Designing a nanobody against a biotin-requiring enzyme

The target is a biotin-requiring enzyme from Roseovarius lutimaris, possibly just one domain of it. The site is a patch of strands and loops where hydrophobic side chains lie beside a few charged ones.

Target sequence: MVGTFYSRPSPDEPEFVSVGTQVEIGTPVCIIEVTKLFTTIESTKAGTVKAILAEDGQLVDYGQALFVID

Starting nanobody: QVQLQESGGGLVQAGDSLRLSCAASGRISSNYTMGWFRQAPGKEREFVAASTPGPVIIDSVKGRFTISRNNAKNTVYLQMNSLKPEDTAVYYCVALREYLVDGVIILGEPDYWGQGTQVTVSS

Predicted complex (target, then binder):
Amino acid sequence: MVGTFYSRPSPDEPEFVSVGTQVEIGTPVCIIEVTKLFTTIESTKAGTVKAILAEDGQLVDYGQALFVID
Amino acid sequence: QVQLQESGGGLVQAGDSLRLSCAASGRISSNYTMGWFRQAPGKEREFVAASTPGPVIIDSVKGRFTISRNNAKNTVYLQMNSLKPEDTAVYYCVALREYLVDGVIILGEPDYWGQGTQVTVSS
């Protein structure tokens, strides 16, 4: 288990990305929390976000696909 | 060299089911995931589903479509239930490059595309 998926930096802020957002390598796309440890996931792909495969607050597992970026 | 061949498309009525199959000829390396895109008339290609560990599917078809895989046959399936006219599209089998980032995966552009199979849902 990797942790909890957050689509935004905090509840009062907009999502990092939406379907259709253009991203570059290094663009933050989500946060994963494990026991109060927060890791910002940055895209390793440049392209357009075609799908976001987890919902805000969803538990996600190791090796789970979270984005399609092409 | 890898070829992807879809089958199972056709013309059906709203509420019907179809099962699409995609067989890969040749070897797909372990850092690729097989999945499905679709393209409705006049629209951009859109991601539908990927056969990852913990398979994923887009929200608009969640609960209606299911993706599964037969590893021994190197084949993925898309079970499409409760079909609607808006599901009308050419369905493409794809192989997407996996990028592992801190224990989770970003799926990249499809490196391999099938020729597509037409699904038409009439009212």

Residues are numbered sequentially along each chain, not by an antibody scheme. The nanobody's CDR3 initially runs along the target's Gly63 to Ile69, pairing backbone to backbone, with CDR2 and the framework alongside. All structures and binding outcomes here are computational estimates, and none has been measured. Each design is compared with the parent sequence, the best one up to that point.

The first swap, L107G, changes a CDR3 leucine that rests on the target's Ala65 and Val68 and makes backbone hydrogen bonds to Phe67 and Ile69. Predicted affinity is much lower, and no reliable pose emerges. Glycine probably gives up the hydrophobic contact and loosens the paired backbone too.

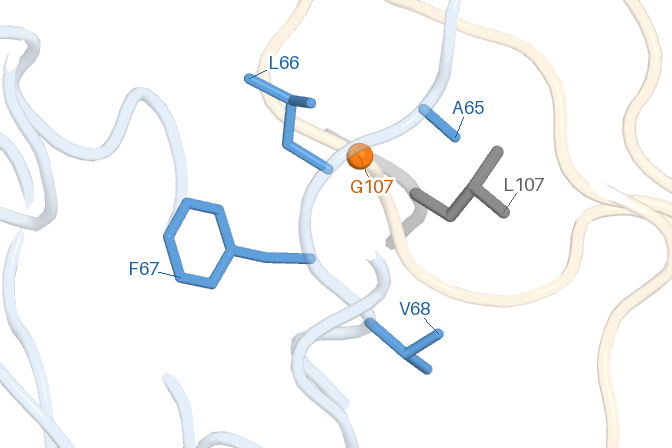
L107G beside target Ala65, Phe67 and Val68, with the old side chain gray, the new one orange and target residues blue. Here and below, any dashes link polar atoms that lie close in one sampled model; the text counts only contacts that most of the models share.

G108S alters the neighboring glycine, which only grazes the target's Lys45, Ile69 and Asp70. The predicted effect is negative. Serine contacts Lys45, but binder Glu109 now sits near the like-charged Asp70, suggesting an unfavorable shift in the loop.

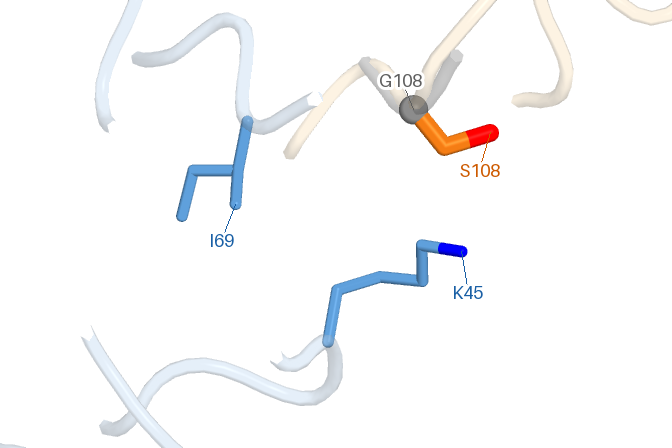
G108S with target Lys45 and Ile69.

Y99K replaces a CDR3 tyrosine lying against the target's Lys45. This design scores below the parent sequence. The new lysine merely brushes target Thr44, and binder Ile106 loses target Ser43. A positive charge is probably a poorer neighbor for Lys45 than a ring.

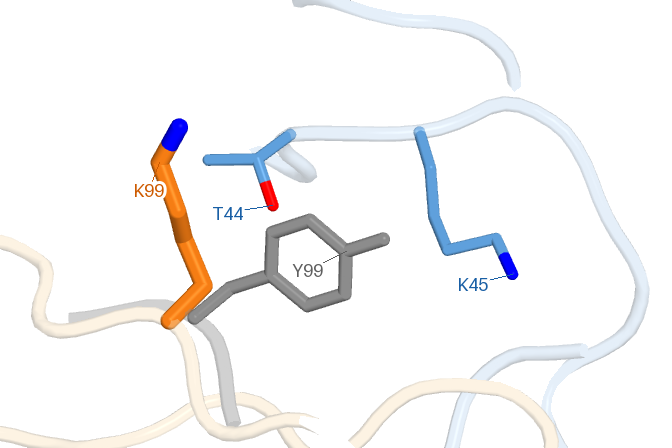
Y99K with target Thr44 and Lys45.

G103I + I105Y changes two CDR3 residues. Gly103 pairs its backbone with the target's Gly63, while Ile105 covers Gly63 and Ala65 and pairs with Gln64 and Leu66. Predicted affinity is far lower, with no dependable pose. Added bulk may obstruct the pairing, though either swap could be responsible.

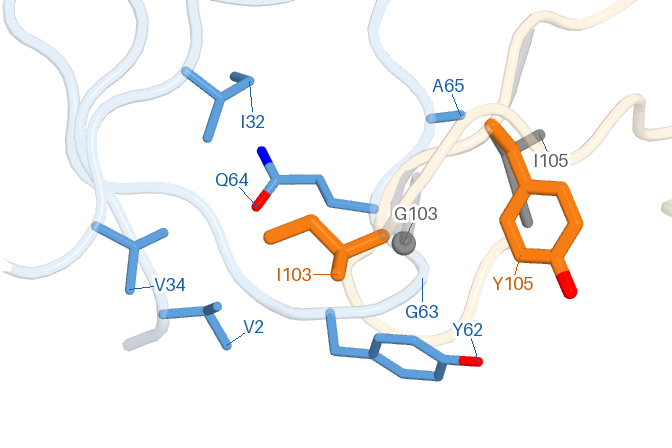
G103I + I105Y with target Tyr62, Gly63, Gln64 and Ala65.

I105G strips the side chain from that same isoleucine over the target's Gly63 and Ala65. The predicted effect is negative. The backbone bonds survive but the side-chain packing goes, so pairing alone seems to supply only part of this position's value.

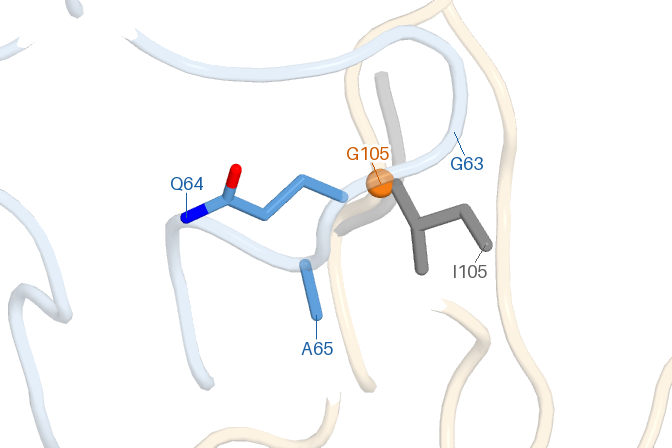
I105G with target Gly63, Gln64 and Ala65.

In CDR2, G54P replaces a glycine that has no consistent target contact. Predicted affinity is higher, and this becomes the parent sequence. Proline meets the target's Gln64, but that contact comes and goes in later models, so stiffening the loop may matter as much.

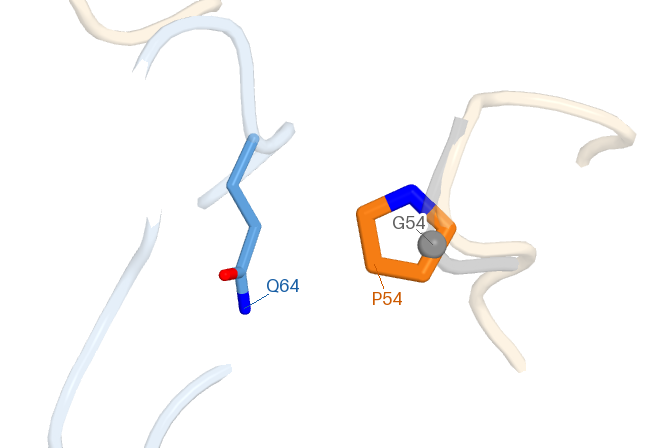
G54P with target Gln64.

E109P replaces a CDR3 glutamate that now leans on the target's Asp70 and makes a backbone bond to Ile69. The design scores above the parent sequence and is carried forward. Proline lies against Lys45 and Asp70, and the framework joins in: binder Phe37 reaches Asp70, while binder Arg45 forms a salt bridge with it and a backbone hydrogen bond with target Lys50. A few contacts elsewhere disappear. Removing an acid near Asp70 and constraining the loop probably help the framework settle.

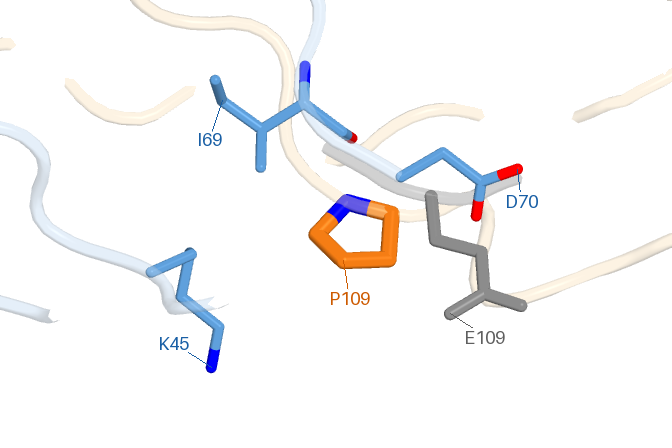
E109P with target Lys45, Ile69 and Asp70.

L107P returns to the leucine on the target's Ala65 and Val68. The predicted effect is strongly negative, and the complex cannot be placed with confidence. Proline lacks an amide hydrogen, so it likely breaks the backbone pairing with target Phe67 and Ile69.

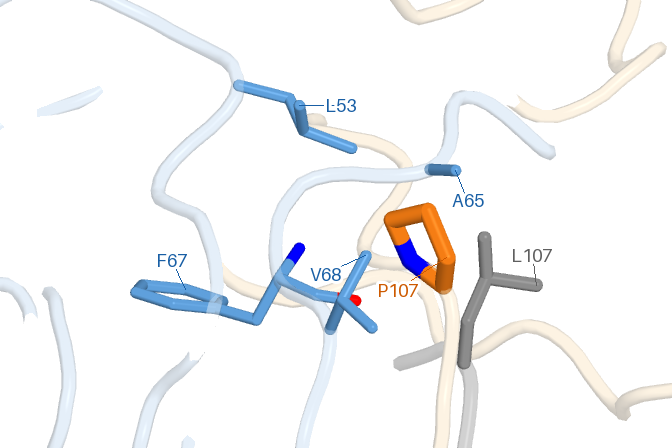
L107P laid onto the parent's pose, with target Leu53, Ala65, Phe67 and Val68.

Y99H + D102G alters the tyrosine on the target's Lys45 and a CDR3 aspartate touching target Thr39 and Ile41. Predicted affinity is higher, and both swaps enter the parent sequence. Histidine keeps the Lys45 contact, glycine hardly reaches Ile41, and binder Val104 picks up target Ile32. Losing a charge beside hydrophobic Ile41 could help, but neither swap is tested alone.

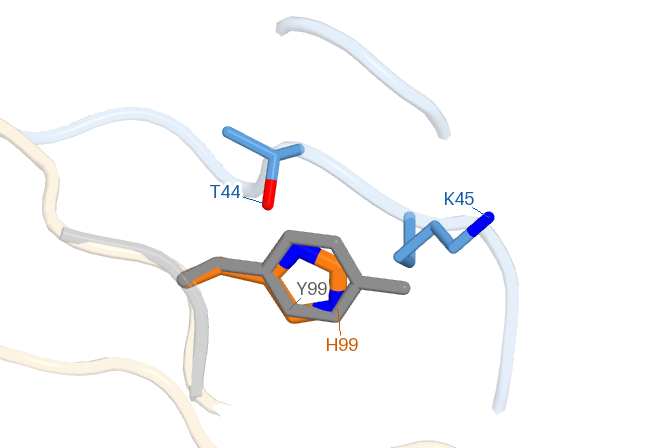
The Y99H swap with target Thr44 and Lys45.

P109E restores glutamate in place of the proline on the target's Lys45 and Asp70. It scores far below the parent sequence. Glutamate touches only Asp70. Despite some new contacts elsewhere, binder Phe37 leaves target Val68 and Asp70, and binder Arg45 loses its bond to target Lys50, supporting the idea that proline helps seat the framework.

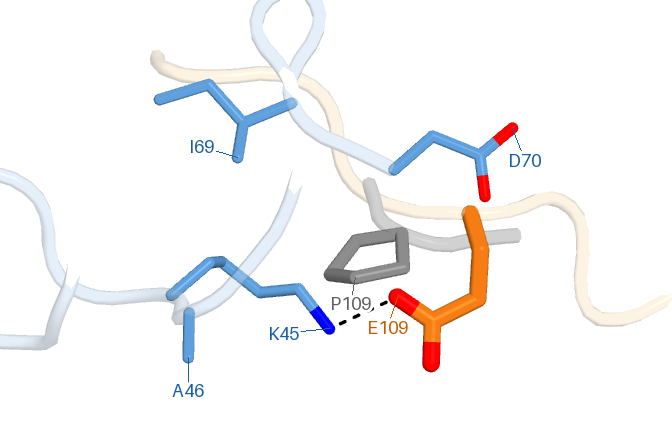
P109E with target Lys45, Ile69 and Asp70.

V101W enlarges a CDR3 valine resting on the target's Ile41. Predicted affinity is lower, even though tryptophan keeps Ile41 and adds Glu42 and Thr44. The contacts alone do not explain the loss.

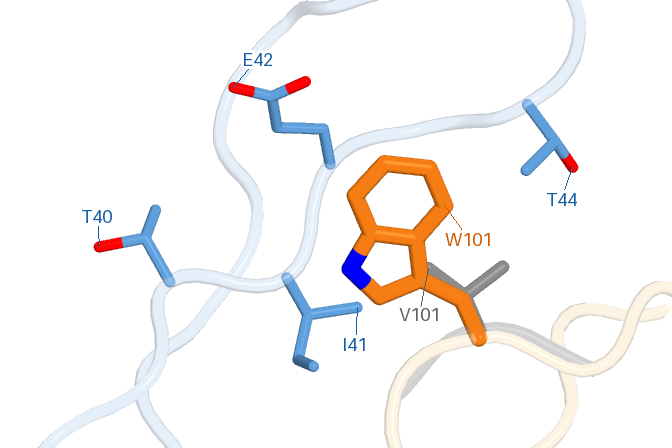
V101W with target Ile41, Glu42 and Thr44.

I106N + P110R changes the CDR3 isoleucine on the target's Phe67 and the proline on its Asp70. The predicted effect is large and negative, leaving no trustworthy pose. Asparagine may suit the hydrophobic surface poorly, or arginine may unsettle the loop; the pair cannot separate these possibilities.

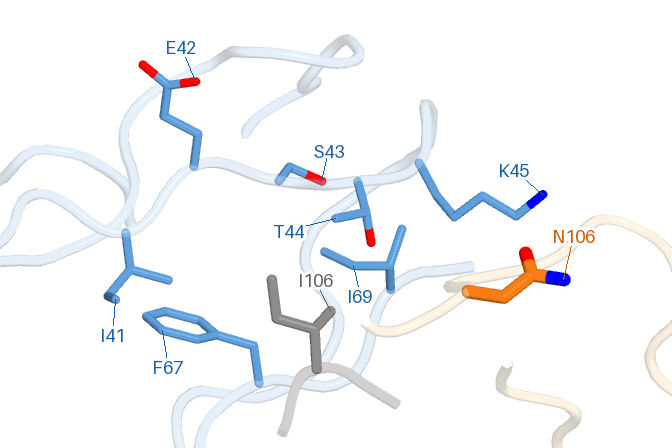
The I106N swap laid onto the parent's pose, with target Ile41, Ser43, Phe67 and Ile69.

L107Y puts an aromatic ring where leucine meets the target's Ala65 and Val68. The design scores below the parent sequence. Tyrosine retains that packing and both backbone bonds, but binder Val104 loses target Ile32 and binder Pro110 loses target Asp70. The larger ring may nudge the loop out of place.

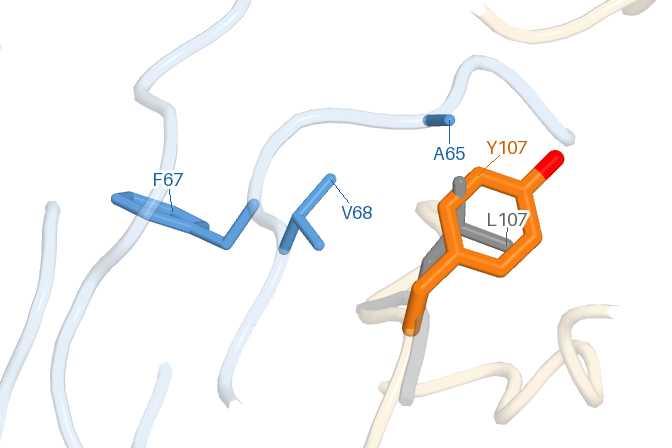
L107Y with target Ala65, Phe67 and Val68.

V101L + P109D changes the valine on the target's Ile41 and the proline on its Lys45 and Asp70. Predicted affinity is much lower. Leucine adds target Thr44 and aspartate forms a salt bridge with Lys45, yet binder Phe37 and Arg45 lose the same contacts as with P109E. That resemblance points toward position 109 without clearing the leucine.

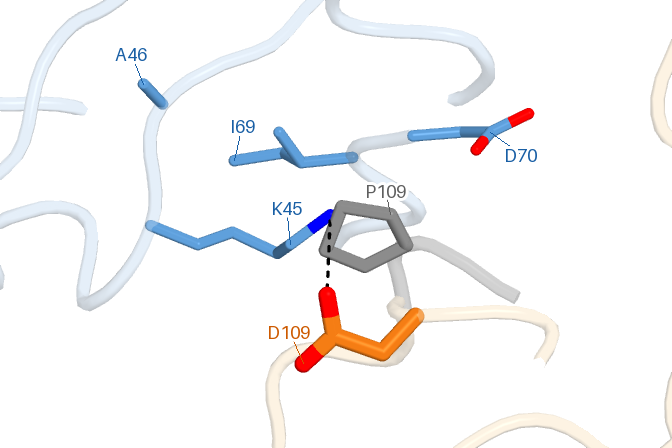
The P109D swap with target Lys45, Ile69 and Asp70.

P109Q + P110S replaces both prolines touching the target's Asp70. The predicted effect is negative. Glutamine contacts target Lys45 and serine hydrogen-bonds to Asp70, but binder Phe37 comes away and binder Arg45 loses its salt bridge. Neither new residue is acidic, so loop shape probably matters as well as charge.

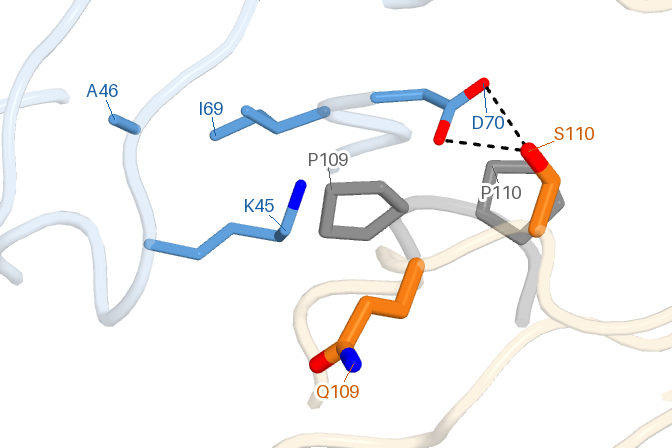
P109Q + P110S with target Lys45, Ile69 and Asp70.

G108L revisits the glycine that skims the target's Lys45 and Ile69. It scores below the parent sequence. Leucine finds little to pack against. Binder His99 gains a hydrogen bond to target Thr44, but like charges approach each other: binder Arg97 with target Lys45, and binder Asp59 with target Glu55. As with serine, a side chain here seems to disturb the loop.

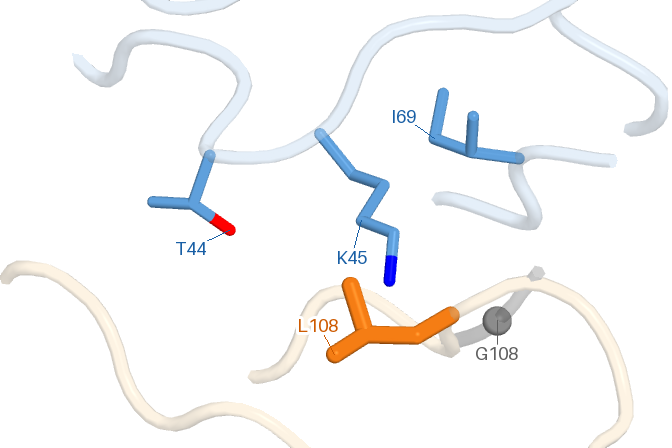
G108L with target Thr44, Lys45 and Ile69.

G102I adds a side chain to the glycine just within reach of the target's Ile41. Predicted affinity is about the same, and the parent sequence stays. Isoleucine contacts target Thr39 and Ile41 while binder Val104 loses target Ile32, perhaps an even trade.

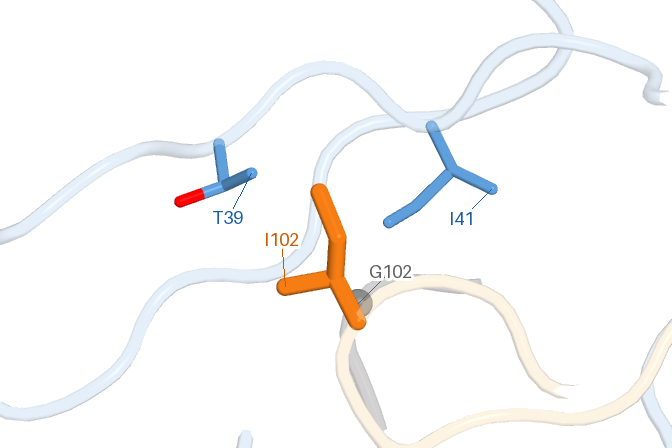
G102I with target Thr39 and Ile41.

H99Y + I105V changes the histidine on the target's Lys45 and the isoleucine over its Gly63 and Ala65. The design scores roughly level with the parent sequence and is not kept. Both new residues preserve the existing contacts, suggesting that these conservative swaps are tolerated, at least together.

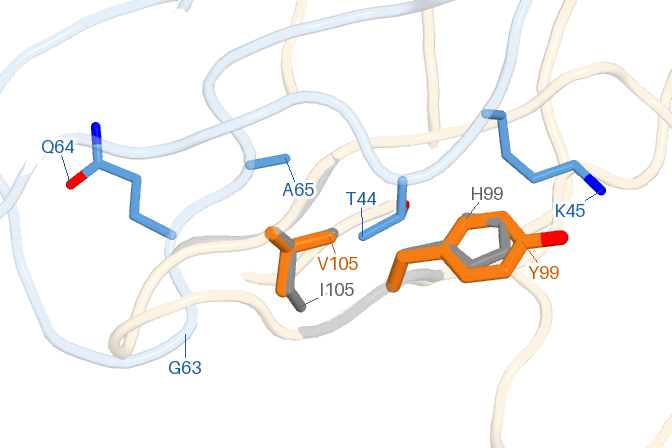
H99Y + I105V with target Lys45, Gly63, Gln64 and Ala65.

The best design overall is G54P + Y99H + D102G + E109P, with a confidently modelled interface and predicted affinity far higher than at the start.

Final sequence: QVQLQESGGGLVQAGDSLRLSCAASGRISSNYTMGWFRQAPGKEREFVAASTPPPVIIDSVKGRFTISRNNAKNTVYLQMNSLKPEDTAVYYCVALREHLVGGVIILGPPDYWGQGTQVTVSS

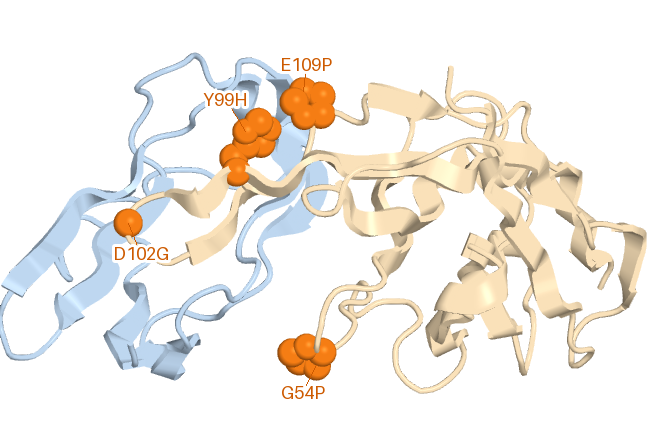
The whole final complex, with the target pale blue, the binder pale orange and side chains that differ from the start as orange spheres.

The predictions favor a CDR3 that pairs with the target's Gly63 to Ile69 through the backbones of binder positions 103, 105 and 107, with moderate aliphatic side chains covering the surface. On the binder, that means leucine at 107, isoleucine or perhaps valine at 105, and valine at 101. Gly103, Val104 and Ile106 also sit in the interface but are never changed alone. A ring at binder position 99 suits target Lys45, and position 102 accepts glycine or isoleucine.

They also favor proline at binder position 54 and glycine at 108 followed by proline at 109, with Pro110 alongside. In that arrangement, framework Phe37, Glu44, Arg45 and Phe47 engage the target around Lys50, Ala51, Val68 and Asp70. The binder choices to avoid are glycine at 105 or 107, proline at 107, lysine at 99, acids at 109, side chains at 108, and large aromatics at 101 or 107. An extra local contact is not enough to raise predicted affinity, particularly when the framework loses its hold in exchange.